The target is a PilZ domain-containing protein.

Target sequence: MDEIQRLGELLTANQRHEEHKHQQFHTGLGQWQASILKLYEQIEIWLKPLTASGQIAVEYEPHLAQSKGYPDENSPFRTQRMTLTIAGRQVALIPDAMGPKGSVSISATGLSLHAQEQVSLSCVDATQGVQWMEKKRIGVKESEAVPFTADHFARQLQALVPGSPV

Starting binder: GRDIERIRFRVDDIRLVAEKRANDDDGFSFYELRLTDDDGRRWDANLILFVRRDDDGDRVYRIYIFIWEEGDDDFYQVMLELIERRR

Predicted complex (target, then binder):
């Protein structure tokens, strides 16, 4: 009798543990998704005068991110990618696979005229809230992370426009 | 205002409930829901609600819906925007 009751208690505890793991995963997925969409909303706000005039086009496409690091997940994670068209060039902000606890990374293509320079964005918790940071990488060399702000992004876009000052 | 923990709506005699799974302090909320259509097909959806105020002080709701048939990698994306005018 007492050992059967103990078995039942262990089975109940195991079920609660599995339910907790399941809930943590879905919470992380929601945070990952929200972080991506929030960044895109912020970029739309920054660029509104230029998108309203038609000087920059913004498009979104369905995007499947792989479930890397989540061995129990058979399906990819569903979100969107952003593509900006400016001066005949395309800049794409493409979500990477979801990281631990829903951490987010974005691969930015087309922000550099140097084809081998890789630009990435990641979100960090700061004392004043969530902060997006940008890093650049060429081969094994990686820049220090810098705040990804409206002015920073605008200067990068300016460099893509033919005839801009050096 | 109170946080929205659950969204309920009705399609014919079917009650649908989206369960909140995550939120943040910037007005984003994430919900998951499951439904069965009239042909008996099962669907999954992620719903993201963004609530903010614009420059005029109007409350803006933006809703992203990613919806797919169960087991399908392909999905549909819908965005809805609602503006609540107080003036």
């Amino acid at each position: 009798m007492d050992e059967i009751q103990r078995l039942g208690e262990l089975l109940t505890a195991n079920q609660r543990h599995e339910e907790h793991k399941h809930q943590q995963f879905h919470t992380g997925l929601g945070q990952w998704q929200a972080s991506i969409l929030k960044l895109y909303e912020q970029i739309e706000i920054w660029l509104k005068p230029l998108t309203a005039s038609g000087q920059i086009a913004v498009e979104y496409e369905p995007h499947l991110a792989q479930s890397k690091g989540y061995p129990d997940e058979n399906s990819p994670f569903r979100t969107q990618r952003m593509t900006l068209t400016i001066a005949g060039r395309q800049v794409a902000l493409i979500p990477d696979a979801m990281g631990p606890k829903g951490s987010v990374s974005i691969s930015a293509t087309g922000l550099s005229l140097h084809a081998q320079e890789q630009v990435s964005l990641s979100c960090v918790d700061a004392t004043q809230g969530v902060q997006w940071m940008e890093k650049k990488r060429i081969g094994v060399k990686e820049s220090e992370a810098v705040p990804f702000t409206a002015d920073h992004f605008a200067r990068q876009l300016q460099a893509l426009v033919p005839g801009s000052p050096v | 205002g109170r946080d929205i923990e659950r969204i309920r709506f009705r399609v014919d005699d079917i009650r649908l409930v989206a369960e909140k799974r995550a939120n943040d302090d910037d007005g984003f909320s994430f919900y998951e829901l499951r439904l069965t259509d009239d042909d008996g097909r099962r669907w999954d959806a992620n719903l993201i609600l963004f609530v903010r105020r614009d420059d005029d002080g109007d409350r803006v709701y933006r809703i992203y819906i990613f919806i797919w048939e169960e087991g399908d990698d392909d999905f549909y994306q819908v965005m809805l925007e609602l503006i609540e005018r107080r003036r």

All structures and binding outcomes here are computed predictions, not measurements.

Problem: The binder's Asn23 sits in a loop, with no steady target contact. Could N23I boost binding?

Solution: Yes, binding is predicted to rise, and this variant becomes the working design. Ile23 makes no steady contact either, so the benefit may be indirect. Among other changes, binder Val17 now meets target His26, while binder Tyr64 loses its hydrogen bond to target Glu41.

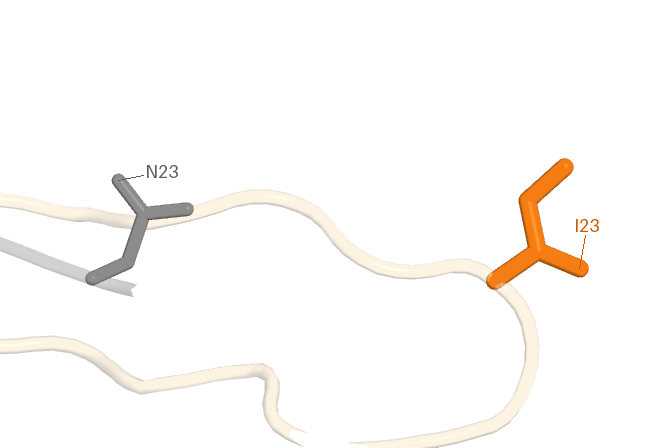
N23I, with the old side chain gray and the new one orange; target residues, blue in close-ups, are too distant to appear. The close-ups each come from a single predicted structure, whose polar contacts are dashed; the discussion ignores those that don't recur across predictions.

Problem: The binder's Trp68, in strand 4, rests against target Arg78. Does W68E improve recognition?

Solution: No, predicted recognition worsens sharply, and Trp68 stays. The variant finds no reliable binding position. Although glutamate could pair with arginine, it apparently cannot replace a broad aromatic face.

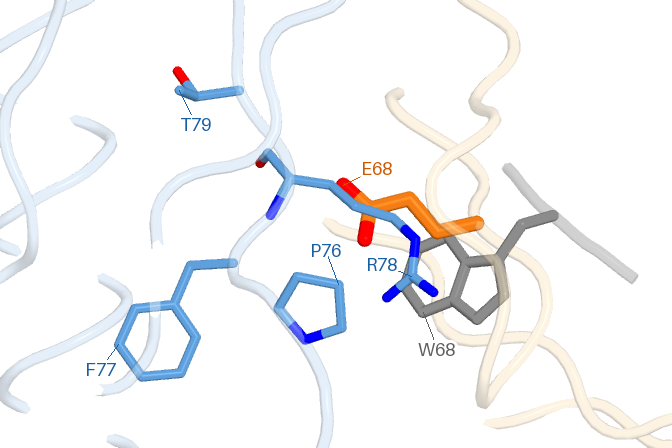
W68E beside target Pro76, Phe77, Arg78 and Thr79.

Problem: The binder's Arg15, in strand 1, only grazes target His22. Predict the effect of R15S on complex formation.

Solution: Complex formation is predicted to be disfavoured, so Arg15 stays. Ser15 has no steady target partner. The cost may arise elsewhere, as binder Val17 leaves target His26 and binder Arg52 loses a salt bridge to target Glu41.

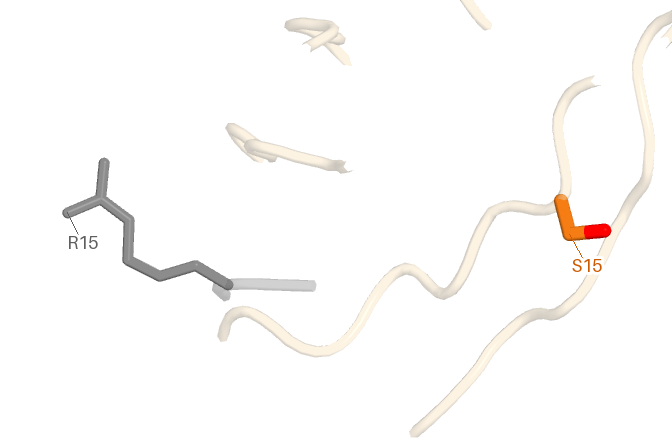
R15S, with no target residue near enough to draw.

Problem: If I introduce W68Y, changing the binder ring that lies against target Arg78, does binding go down?

Solution: Yes, predicted binding drops steeply, and the mutation is discarded. No dependable arrangement of the complex emerges. Aromatic character alone seems insufficient, perhaps because tyrosine offers less surface than tryptophan.

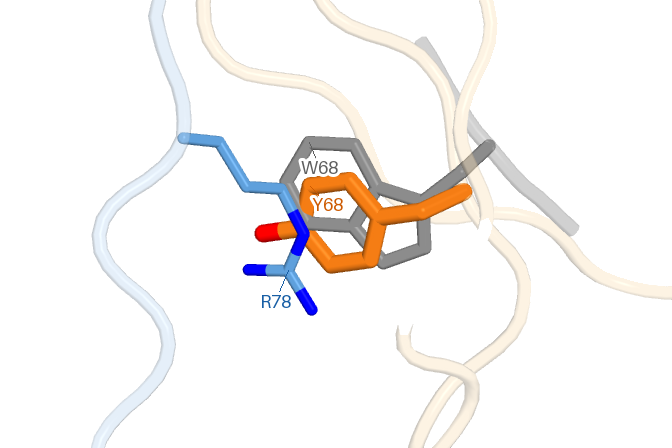
W68Y beside target Arg78.

Problem: What's the binding outcome of W68L, which swaps the binder's tryptophan against target Arg78 for a branched hydrophobic side chain?

Solution: A large predicted reduction, so the working design stands. The binder cannot be placed with confidence. Leucine is oily but lacks the ring face that probably attracts arginine's flat, positive end.

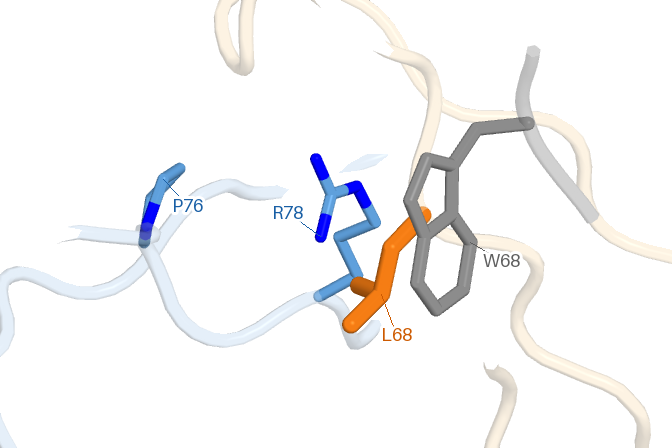
W68L beside target Pro76 and Arg78.

Problem: The binder's Phe66, in strand 4, contacts target Gln33, Leu37 and Thr79. Could F66H boost binding?

Solution: No, binding is expected to fall greatly, and Phe66 stays. The modelled placement becomes uncertain. Phenylalanine spans a target helix and strand here, and the smaller, more polar histidine probably fills that junction poorly.

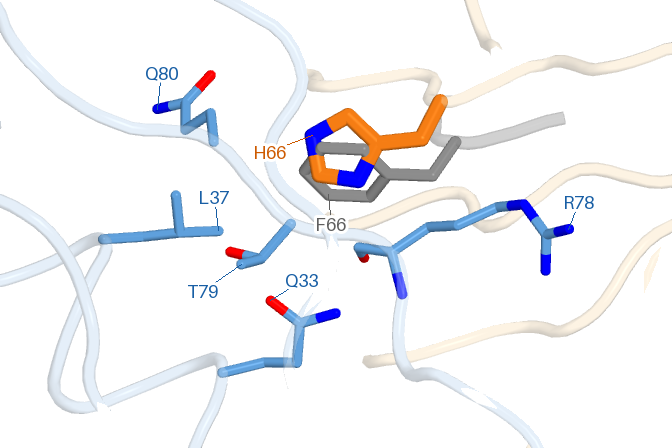
F66H among target Gln33, Leu37, Arg78, Thr79 and Gln80.

Problem: W68Q puts a neutral amide where the binder's tryptophan meets target Arg78. Does it improve recognition?

Solution: No, predicted recognition is far worse, and Trp68 is retained. Gln68 touches and hydrogen-bonds to Arg78, but the binder shifts and its Ile48 leaves target Leu37. A hydrogen bond seems a poor substitute for the large ring.

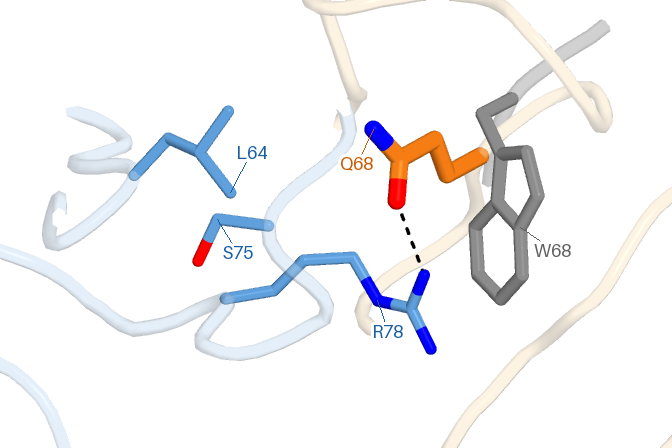
W68Q with target Leu64, Ser75 and Arg78.

Problem: The binder's Phe50, in strand 3, lies against Ala34, Leu37 and Lys38 of the target helix. Predict the effect of F50L on complex formation.

Solution: Complex formation is predicted to be favoured, and F50L joins the working design. Leu50 keeps the same partners, while binder Arg52 gains packing against target Glu41. The smaller side chain may let the strand settle more comfortably on the helix.

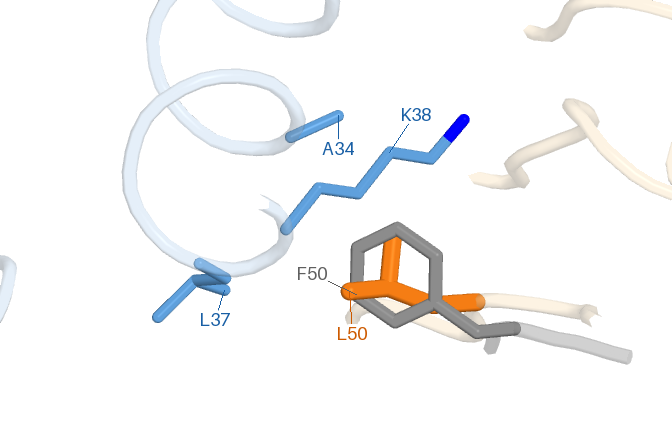
F50L with target Ala34, Leu37 and Lys38.

Problem: The binder's loop residue Arg21 has no lasting target contact in the working design. If I introduce R21Y, does binding go down?

Solution: Yes, predicted binding drops sharply, so Arg21 stays. Tyr21 reaches target His26, but the binder shifts, and its Val17 and Ala18 lose target His26 and Thr27. The new contact may displace more useful ones.

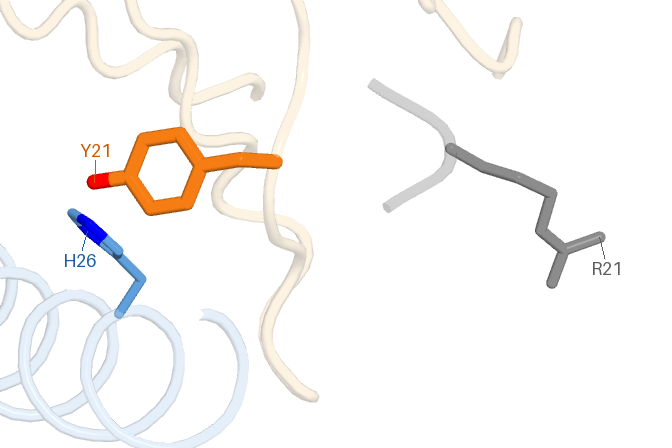
R21Y beside target His26.

Problem: The binder's Phe28, in strand 2, covers target Gly30, Gln31 and Ala34. What's the binding outcome of F28L?

Solution: A predicted reduction, and the mutation is dropped. Leu28 retains only Ala34. Glycine and alanine leave a shallow patch on the helix, which a flat ring probably covers better.

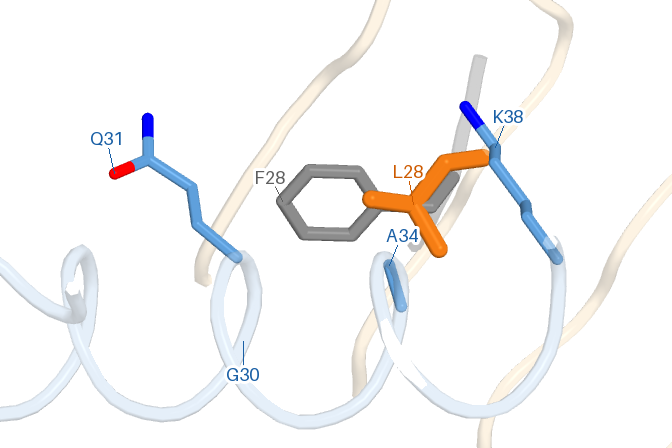
F28L with target Gly30, Gln31, Ala34 and Lys38.

Problem: On the same binder strand, Phe30 touches target Leu29 and Gly30. Could F30I boost binding?

Solution: No, computed binding is much weaker, and Phe30 stays. Ile30 keeps Gly30 but misses Leu29, and binder Val17 and Ala18 lose their helix contacts. Isoleucine likely lacks the reach and shape to support this patch.

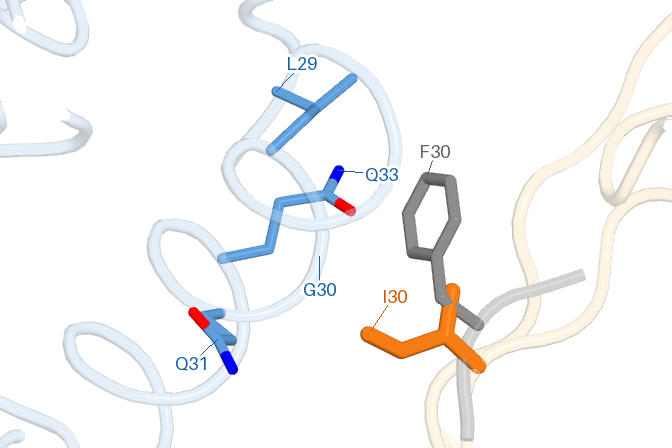
F30I with target Leu29, Gly30, Gln31 and Gln33.

Problem: The binder's loop residue Phe75 nestles against target Pro62, His63, Leu64 and Arg78. Does F75Q improve recognition?

Solution: No, predicted recognition worsens greatly, so Phe75 remains. Gln75 touches Pro62 and Arg78 and hydrogen-bonds to the His63 backbone, but loses Leu64. The polar bond apparently cannot repay the lost hydrophobic packing on these target strands.

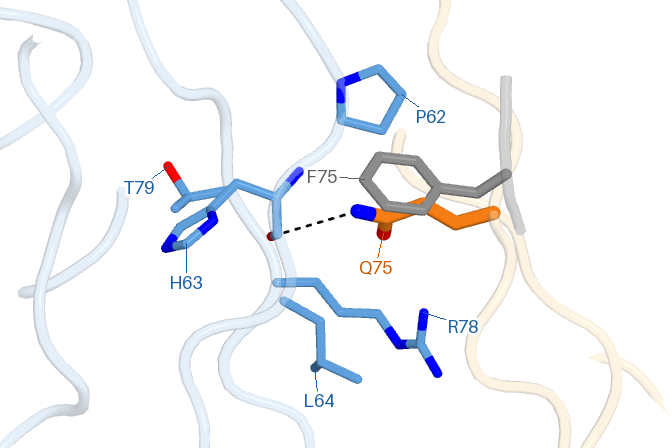
F75Q among target Pro62, His63, Leu64, Arg78 and Thr79.

Problem: The binder's Ala18, in strand 1, sits against target Thr27. Predict the effect of A18F on complex formation.

Solution: Complex formation is predicted to be disfavoured, and Ala18 stays. Phe18 makes no steady target contact, and binder Val17 loses target His26. The ring may be too bulky for this close approach.

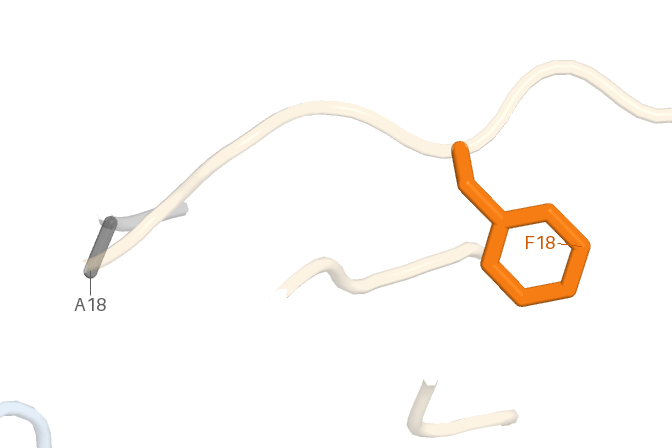
A18F, with no target residue near enough to draw.

Problem: With F50L in place, the binder's Arg15 lightly brushes target His26. If I introduce R15S now, does binding go down?

Solution: No, predicted binding holds about steady, and the working design is unchanged. Ser15 again lacks a steady target partner. Binder Val17 and Ala18 lose contacts and Asp26 loses a salt bridge, perhaps offset by new packing from binder Phe28, Glu32 and Asn46. This mutation's effect seems to depend on the surrounding design.

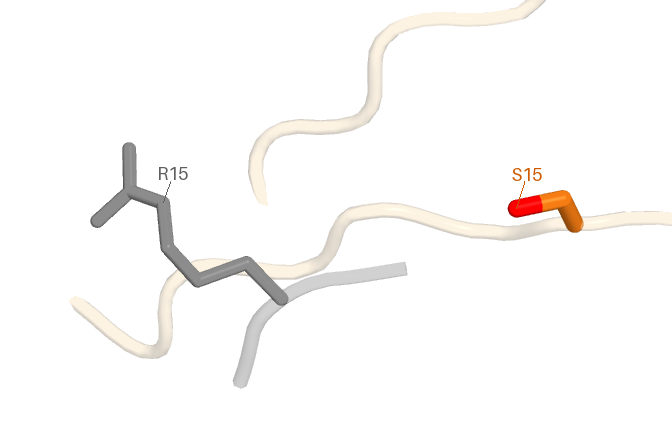
R15S, with no target residue close enough to appear.

Problem: The binder's loop residue Asp26 forms a salt bridge and a backbone hydrogen bond with target Lys38. What's the binding outcome of D26Y?

Solution: No meaningful shift is predicted, and Asp26 is kept. Tyr26 leans against Lys38 instead, suggesting that ring packing roughly compensates for the polar interactions.

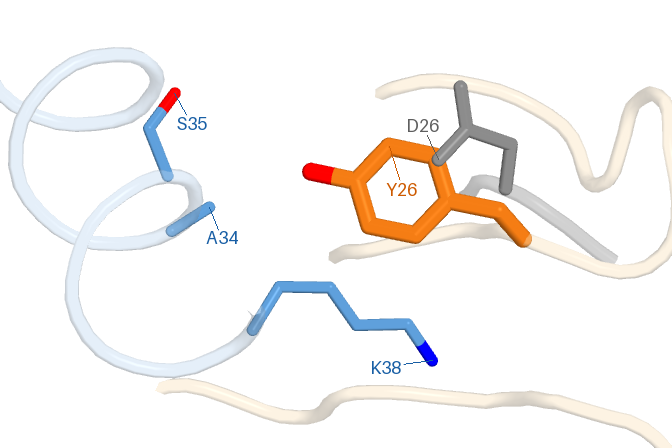
D26Y with target Ala34, Ser35 and Lys38.

Problem: The binder's loop residue Asp72 makes a backbone hydrogen bond to target Arg78. Could D72E boost binding?

Solution: Yes, binding is predicted to improve, and D72E joins the working design. Glu72 keeps the same charge and the same backbone bond, so the contacts do not explain the gain.

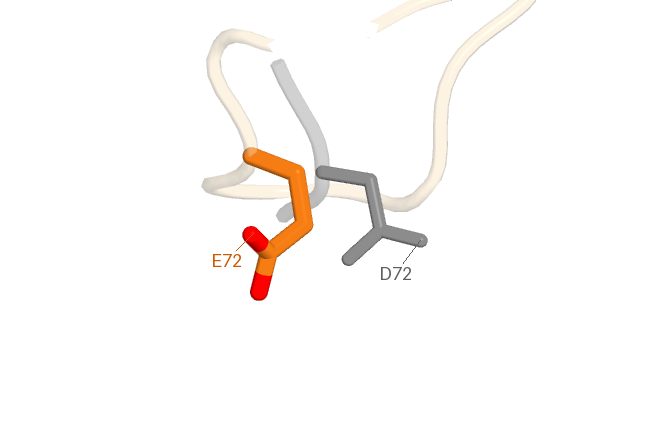
D72E, with no target residue near enough to draw.

The best design overall is N23I+F50L+D72E. It is predicted to bind far better than the starting binder, with a confidently modelled interface.

Final binder: GRDIERIRFRVDDIRLVAEKRAIDDDGFSFYELRLTDDDGRRWDANLILLVRRDDDGDRVYRIYIFIWEEGEDDFYQVMLELIERRR

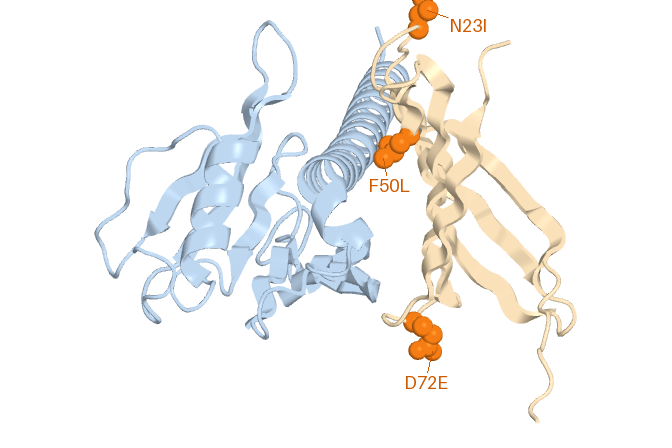
The final complex, with the target pale blue, the binder pale orange and the side chains changed by N23I+F50L+D72E as orange spheres.

The predictions favour a binder that covers both the target's helix and its neighbouring strands. Along the helix, they prefer phenylalanine at binder positions 28 and 30, over target Leu29 to Ala34, and leucine at position 50, against target Ala34, Leu37 and Lys38. A small residue suits binder position 18, facing target Thr27. Binder Phe66 bridges helix and strand, while Trp68 and Phe75 pack around target Arg78. Every replacement tried for that tryptophan is predicted to be far worse.

Salt bridges flank this modelled core. Binder Arg52 and Arg62, neither of them varied, pair with target Glu41, and Arg62 also reaches target Glu44. Binder Asp26 pairs with target Lys38, though tyrosine serves about as well. In the binder's loops, Ile23 and Glu72 are favoured for reasons that remain unclear. The predictions argue against trading the aromatic rings at binder positions 66, 68 and 75 for polar groups, even when a hydrogen bond results, and against adding bulky rings at positions 18 and 21.